Scientist: What surface does this 82-residue minibinder cover on its target, an Rrf2 family transcriptional regulator from Bacillales?

The target is: MKNNRLAVSIHILSLAALHSREQLTSDFIARSIQTNSVVVRRLTSELKHAGLLTSQPGITGIQLTRLSTDITLLDIYKAIQGNQESVFAIHQNPNPHCEVGANIQSTLDTTFGKVQQAIEKELSNQTLQDIVNDLFE

The starting binder is: SEAARRELREKWETLREVVAQQLVKHGYSPEQTAAVLEEFRKGYERAEDVSDAYALARRFSKLIRRGAETGDPEEAIRLMRQ

Co-folded model of the target and the binder:
């Protein structure tokens, strides 16, 4: 709930996979998602910067830069990740004079690192085409 | 128009794959799959723009599902030919 940027980005890219570029204005996309156009423009800009979307001056709309089968969900996740390297953050500088405080960060780094790897592995196994295929149910 | 034709070519693989995955999901045989994809290709050639192609893919997906649900994939294929 707190961070829906991945879901909204997948929604934007799914529209780009299925609709003509002329139809894909920020207003059209915002209406499909039921969000404001500022959010759409921001995410679209990030997706363009990552090389997943393109647009041309004088031509309405956006389009994918490659086939839906060639875009993994991990590609999308990385595109909108910003400076975050993982889903979970760990508090910094716990008390080193407490056995728990002295060791919690390294312990959770290991545990959260494994969770992050599992997330990224699963995202790499799915493509935008897989999402698009399921929309026709 | 030339722009519409270009976009149709760009969307072909995506929309063909949608139809192909519906056939796999619903257990169509290799021969039935080939027949459906050939009919989809023919309909795609007649599409005027991406909106037509999208509607065609939706229609084929519904017919594929119906053929599986009724146990009559040959009837679904016959309807695709219309």
């Amino acid at each position: 709930m707190k961070n829906n940027r991945l879901a909204v980005s997948i929604h934007i890219l799914s529209l780009a996979a299925l609709h003509s570029r002329e139809q894909l204005t920020s207003d059209f996309i915002a209406r499909s998602i039921q969000t404001n156009s500022v959010v759409v423009r921001r995410l679209t800009s990030e997706l363009k910067h990552a090389g997943l979307l393109t647009s041309q001056p004088g031509i309405t709309g956006i389009q994918l830069t490659r086939l839906s089968t060639d875009i993994t969900l991990l590609d999308i996740y990385k595109a909108i990740q910003g400076n975050q390297e993982s889903v979970f953050a760990i508090h910094q500088n716990p008390n080193p004079h407490c056995e728990v405080g002295a060791n919690i960060q390294s312990t959770l780094d290991t545990t959260f690192g494994k969770v992050q790897q599992a997330i990224e592995k699963e995202l790499s196994n799915q493509t935008l085409q897989d999402i698009v295929n399921d929309l026709f149910e | 128009s030339e722009a519409a034709r270009r976009e149709l070519r760009e969307k072909w693989e995506t929309l063909r794959e949608v139809v192909a995955q519906q056939l796999v999901k619903h257990g169509y045989s290799p021969e039935q799959t080939a027949a459906v994809l050939e009919e989809f290709r023919k309909g795609y050639e007649r599409a005027e723009d991406v909106s037509d192609a999208y509607a065609l893919a939706r229609r084929f997906s519904k017919l594929i599902r119906r053929g599986a649900e009724t146990g009559d994939p040959e009837e679904a294929i016959r309807l695709m030919r219309q």

Colleague: It covers target residues Ala16 to Arg21, Leu67, and a stretch from Gln129 to Glu137, using its first and third helices. All structures and outcomes here come from computation, with nothing measured experimentally.

Scientist: The starting binder is our incumbent, the design each round builds on. What about valine 18 to leucine with tyrosine 44 to phenylalanine? The valine, in helix 1, meets target Phe136; the tyrosine, in helix 2, has no steady target contact.

Colleague: Predicted binding is much weaker, and no reliable bound arrangement emerges. Leucine may crowd the interface, but either substitution could be responsible.

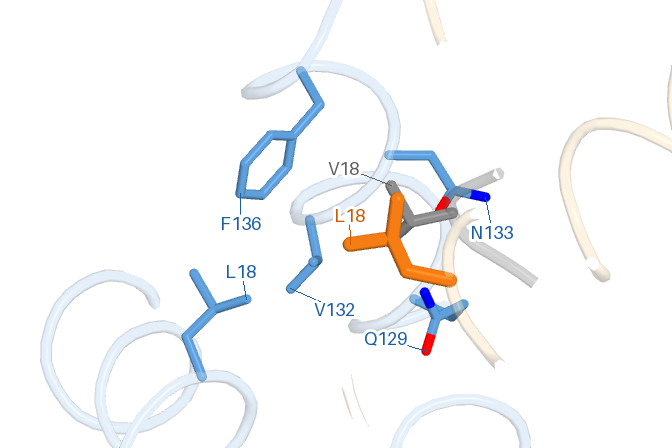
Binder valine 18 to leucine near target Leu18, Val132 and Phe136, with the old side chain gray, the new one orange and target residues blue. Each close-up shows one of several predicted models, with close polar atoms joined by dashes; a bond that most other predictions lack is treated as absent in the text.

Scientist: And valine 18 to arginine with lysine 25 to glutamate? That helix 1 lysine forms a salt bridge with target Glu137.

Colleague: Much weaker binding is predicted, with the binder's placement uncertain. Arginine probably buries a charge beside target Phe136, while glutamate would face another negative charge.

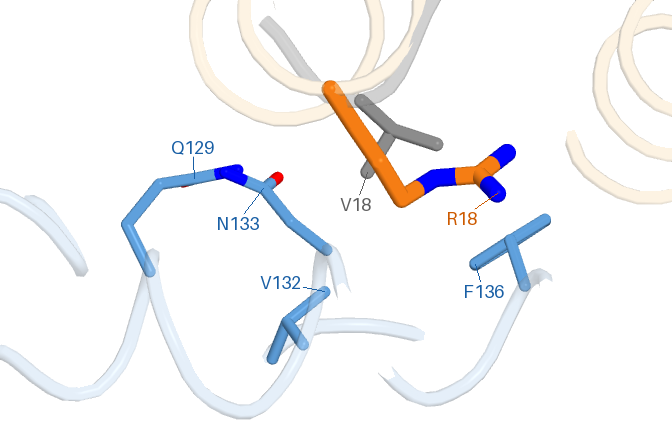
Binder valine 18 to arginine, overlaid on the earlier pose, near target Val132 and Phe136.

Scientist: In helix 3, binder Tyr54 rests against target Leu18 and Phe136. What does tyrosine 54 to phenylalanine do?

Colleague: Predicted binding is essentially unchanged, so the incumbent stays. The ring keeps both contacts and also meets target His19, suggesting the hydroxyl contributes little.

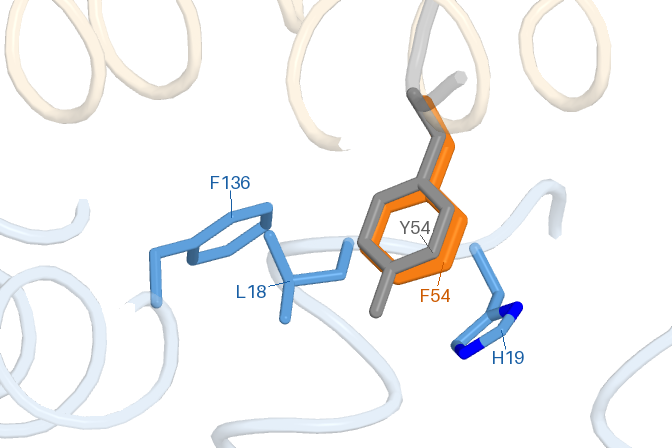
Binder tyrosine 54 to phenylalanine beside target Leu18, His19 and Phe136.

Scientist: How about glutamine 21 to serine, where helix 1 lies against target Asn133?

Colleague: That strengthens predicted binding and gives a new incumbent. Serine touches the same asparagine, so the contacts don't explain the gain, though a shorter side chain may settle more easily.

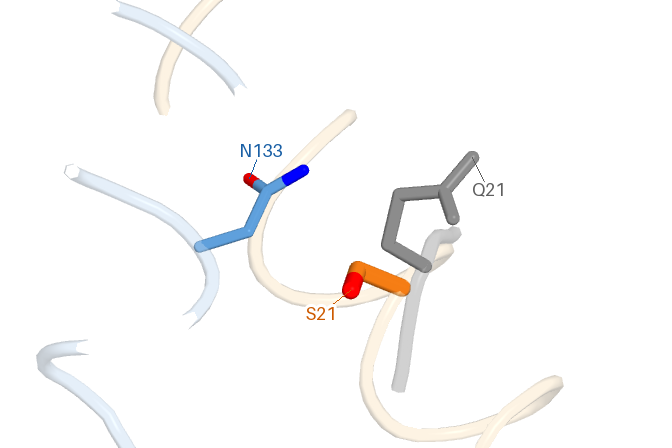
Binder glutamine 21 to serine beside target Asn133.

Scientist: Next come lysine 11 to leucine and valine 18 to tryptophan, both in helix 1. The lysine hydrogen-bonds to the target backbone at Ala16, Ala17 and His19, and the valine still meets target Phe136.

Colleague: Predicted binding weakens sharply, leaving no dependable model of the complex. Leucine's side chain cannot donate those bonds, and tryptophan may be too bulky; their effects aren't separable here.

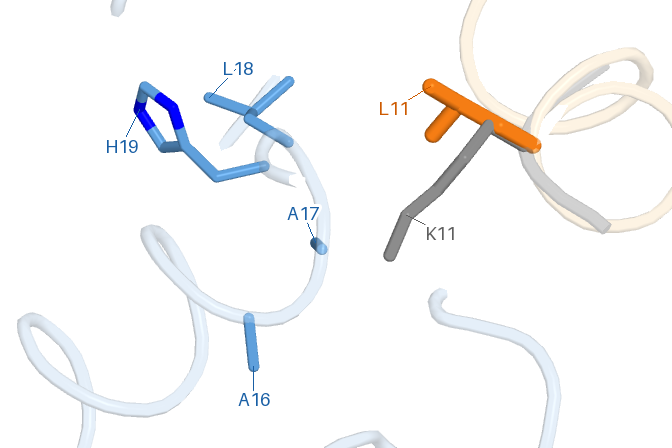
Binder lysine 11 to leucine, overlaid on the earlier pose, near target Ala16 through His19.

Scientist: What of threonine 14 to isoleucine with glutamate 17 to asparagine? Both helix 1 residues meet target Gln129, the threonine through a backbone hydrogen bond.

Colleague: Binding is predicted to be weaker. Both contacts survive and isoleucine also reaches target Ala17, so the contacts offer no clear cause.

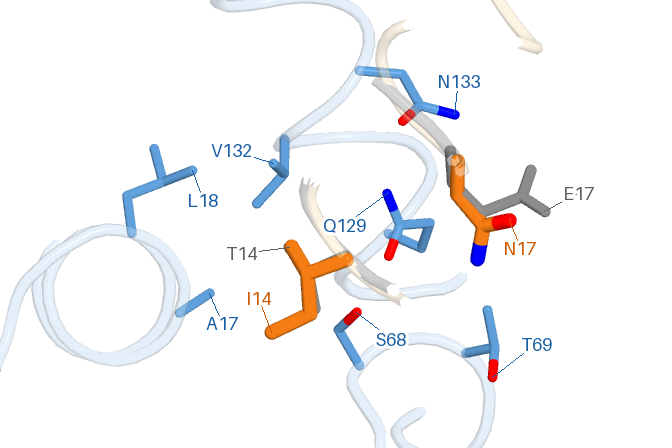
Binder threonine 14 to isoleucine and glutamate 17 to asparagine near target Ala17 and Gln129.

Scientist: Then glutamate 13 to proline with lysine 42 to arginine? The glutamate, in helix 1, grazes target Leu67; the lysine, in helix 2, has no lasting target contact.

Colleague: Predicted binding is stronger, and both join the incumbent. Proline sits against target Leu67, while arginine finds no steady partner on the target. Proline often disrupts helices, but its nonpolar ring may suit that leucine. Neither substitution appears alone, so the credit stays with the pair.

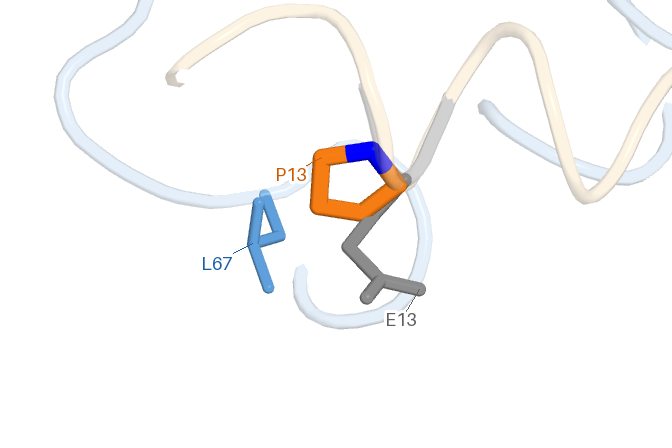
Binder glutamate 13 to proline beside target Leu67.

Scientist: What follows from threonine 14 to valine with glutamine 22 to glutamate? The threonine has its backbone bond to target Gln129, and the glutamine, also in helix 1, bonds to the backbone of target Asn133.

Colleague: Far weaker predicted binding, without a trustworthy placement. Valine removes a hydroxyl, and glutamate cannot donate a hydrogen bond as glutamine does. Either loss could matter.

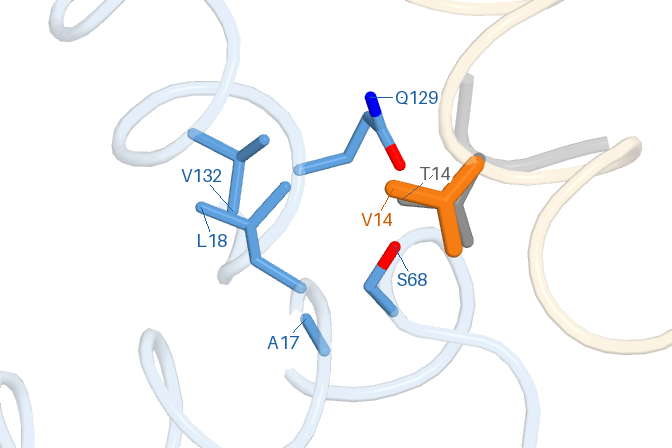
Binder threonine 14 to valine near target Ala17, Gln129 and Val132.

Scientist: And lysine 11 to glutamate alone, at the position bonded to the backbone of target Ala16, Ala17 and His19?

Colleague: Predicted binding is much weaker, and the binder has no well-defined position. Backbone carbonyl oxygens welcome a positive hydrogen-bond donor, so they would probably repel a carboxylate.

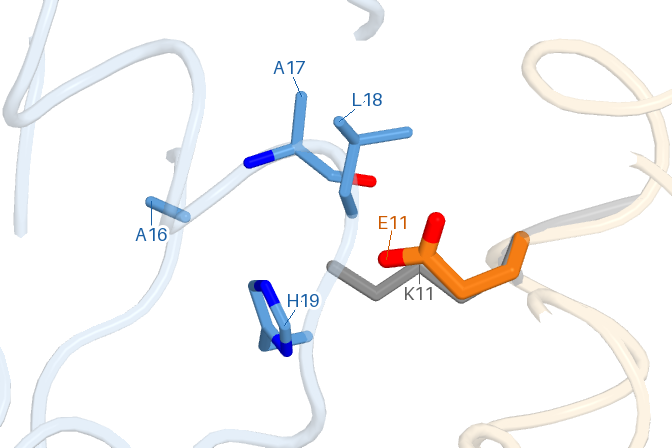
Binder lysine 11 to glutamate, overlaid on the earlier pose, near target Ala16 through His19.

Scientist: This round pairs glutamate 17 to aspartate with serine 21 to arginine. The old residues touch target Gln129 and Asn133, respectively.

Colleague: The pair weakens predicted binding. Those contacts remain, but binder Gln22 and Arg65 lose their hydrogen bonds to the target backbone at Asn133 and Glu137. The changed side-chain lengths may shift the binder.

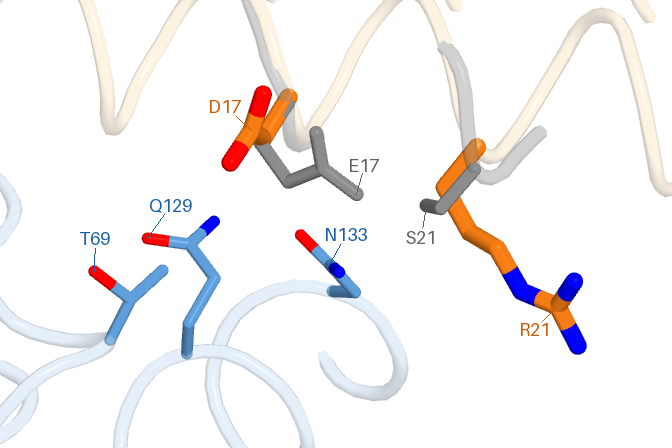
Binder glutamate 17 to aspartate and serine 21 to arginine near target Thr69, Gln129 and Asn133.

Scientist: What about valine 18 to methionine with valine 50 to threonine? The first meets target Phe136; the second, in helix 3, covers target His19 and Ser20.

Colleague: The prediction is much weaker binding, with no convincing complex. Methionine may be too long, or threonine too polar, or both.

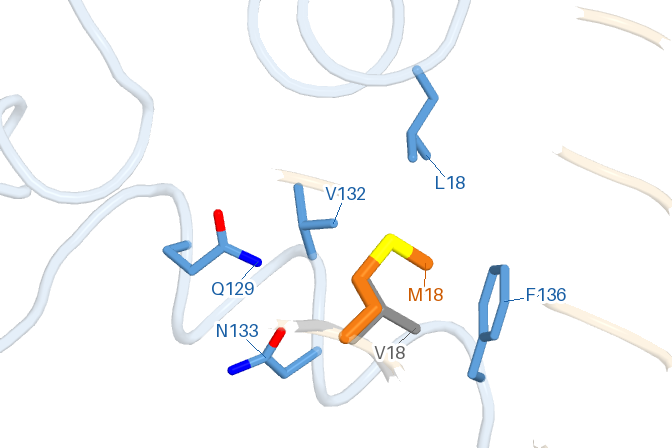
Binder valine 18 to methionine near target Leu18, Val132 and Phe136.

Scientist: How does valine 18 to leucine fare by itself, at that contact with target Phe136?

Colleague: Predicted binding is weaker. Leucine still reaches the ring, so the smaller valine probably just fits better. The drop is milder than in the first round, but both the incumbent and the accompanying substitution differ.

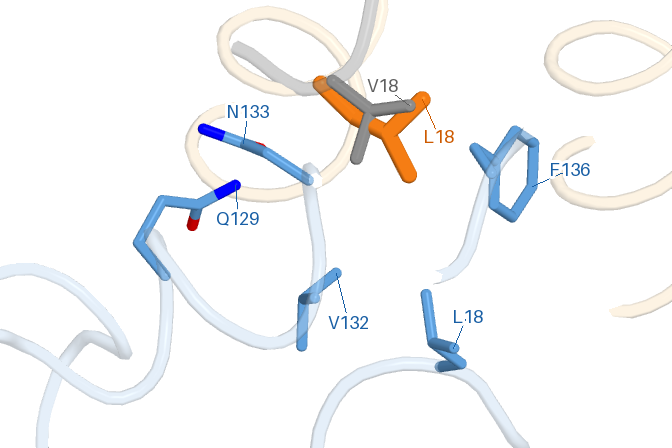
Binder valine 18 to leucine near target Val132, Asn133 and Phe136.

Scientist: Now glutamate 17 to threonine with serine 51 to histidine? The glutamate lies against target Gln129, and the serine, in helix 3, just brushes target Gln23.

Colleague: Predicted binding becomes far weaker. Threonine keeps its neighbor, while histidine makes no steady contact. Binder Ala57 gains contact with target Phe136, but binder Arg65 loses its bond to target Glu137. Threonine's poorer fit to helices could contribute, though the cause is unresolved.

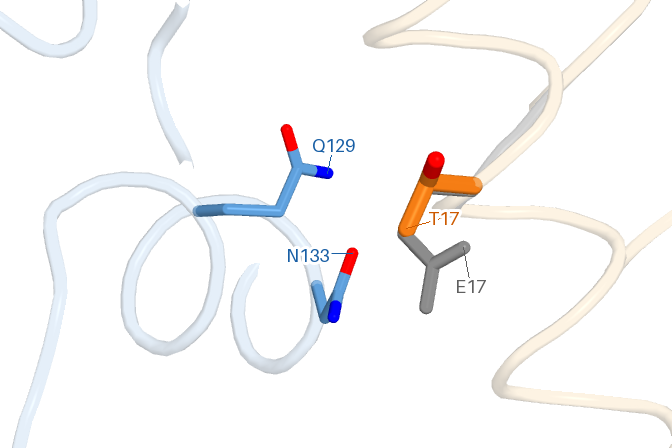
Binder glutamate 17 to threonine near target Gln129 and Asn133.

Scientist: And leucine 15 to phenylalanine with arginine 58 to leucine? The helix 1 leucine scarcely reaches target Leu18; the helix 3 arginine leans on target Phe136.

Colleague: Predicted binding is much stronger, making this the incumbent. Binder Phe15 rests against target Leu18, and binder Leu58 and Ala57 meet target Phe136. Binder Lys11 gives up its packing against target Ala17 and its bond to target His19. Better hydrophobic packing plausibly outweighs those losses.

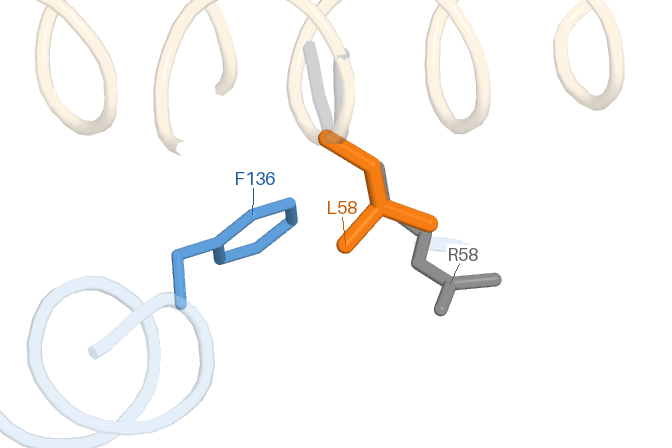
Binder arginine 58 to leucine beside target Phe136.

Scientist: What happens with leucine 58 to arginine, reversing just the substitution facing target Phe136?

Colleague: Predicted binding holds about level, and the incumbent keeps leucine. Arginine also lies against the ring, perhaps through its hydrocarbon stem. That points to binder Phe15 as the main source of the preceding gain.

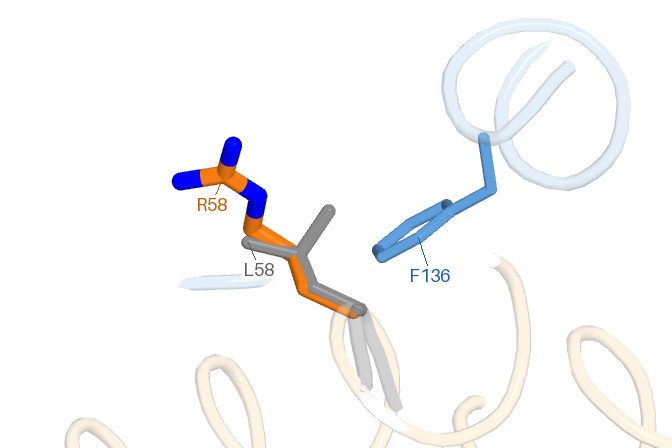
Binder leucine 58 to arginine beside target Phe136.

Scientist: How about tyrosine 54 to phenylalanine with alanine 57 to lysine? Both old residues touch target Phe136, and the tyrosine also meets target Leu18 and His19.

Colleague: That greatly weakens predicted binding. Both still reach target Phe136, but the ring loses target His19, whose backbone bonds to binder Lys11 again. Since phenylalanine is tolerated in an earlier round, the likelier cause is a long, charged lysine in alanine's small space.

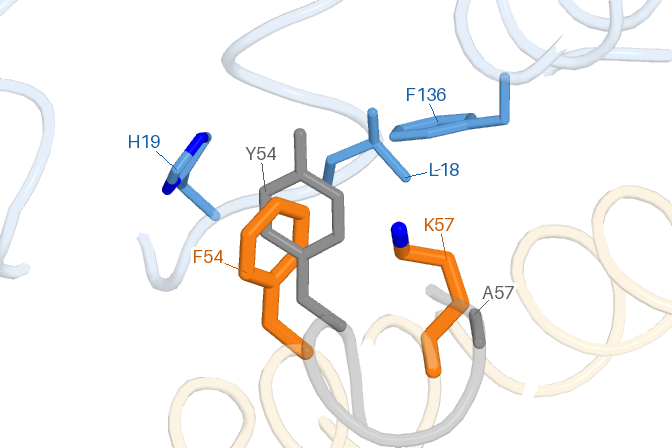
Binder tyrosine 54 to phenylalanine and alanine 57 to lysine near target Leu18, His19 and Phe136.

Scientist: And phenylalanine 15 to leucine with glutamine 22 to valine? The ring rests on target Leu18, and the glutamine bonds to the backbone of target Asn133.

Colleague: Binding is predicted to be far weaker. Leucine only skims target Leu18, and valine loses the bond and hardly reaches target Phe136. Binder Lys11 regains its earlier contacts, but binder Tyr54 and Ala57 part from target His19 and Phe136, respectively. Losing the ring and losing the amide may both contribute.

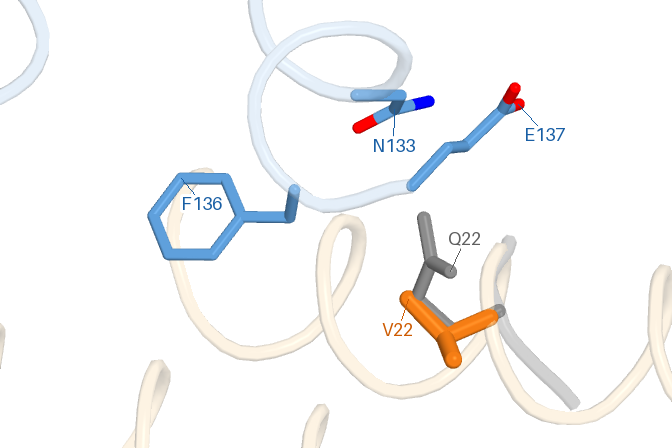
Binder glutamine 22 to valine near target Asn133, Phe136 and Glu137.

Scientist: Which design comes out best overall?

Colleague: The one carrying glutamate 13 to proline, leucine 15 to phenylalanine, glutamine 21 to serine, lysine 42 to arginine and arginine 58 to leucine. Its interface is confidently modelled, and its predicted binding is much stronger than the starting binder's.

Its sequence is: SEAARRELREKWPTFREVVASQLVKHGYSPEQTAAVLEEFRRGYERAEDVSDAYALALRFSKLIRRGAETGDPEEAIRLMRQ

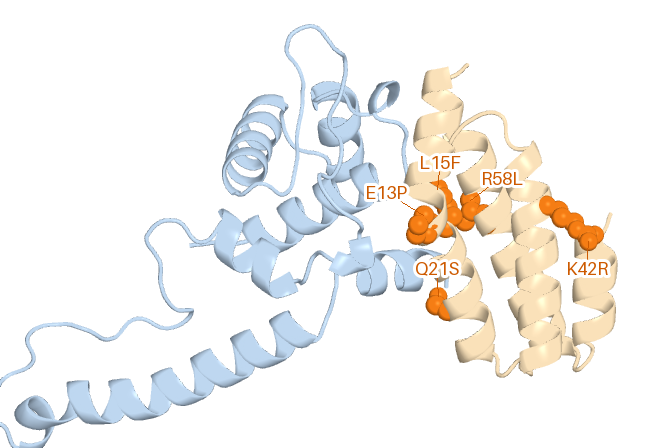
The final complex, with the target pale blue, the binder pale orange and side chains that differ from the start as orange spheres.

Scientist: So what does this target want from a binder?

Colleague: The predictions favor closely fitted nonpolar packing around target Leu18 and Phe136. On the binder, that means aromatic rings at 15 and 54, a compact valine at 18, and probably a small residue at 57. Position 58 accepts leucine or arginine.

Around that center, they favor hydrogen-bond donors facing the target backbone, most clearly binder Lys11, with less direct support for Gln22 and Arg65. Serine is preferred to glutamine at binder position 21. Binder Pro13, Thr14, Glu17, Val50 and the salt-bridging Lys25 are reasonable to keep, although their evidence comes only from paired substitutions.

The predictions argue against a negative charge at binder position 11, larger side chains at 18 and, less directly, a long charged residue at 57.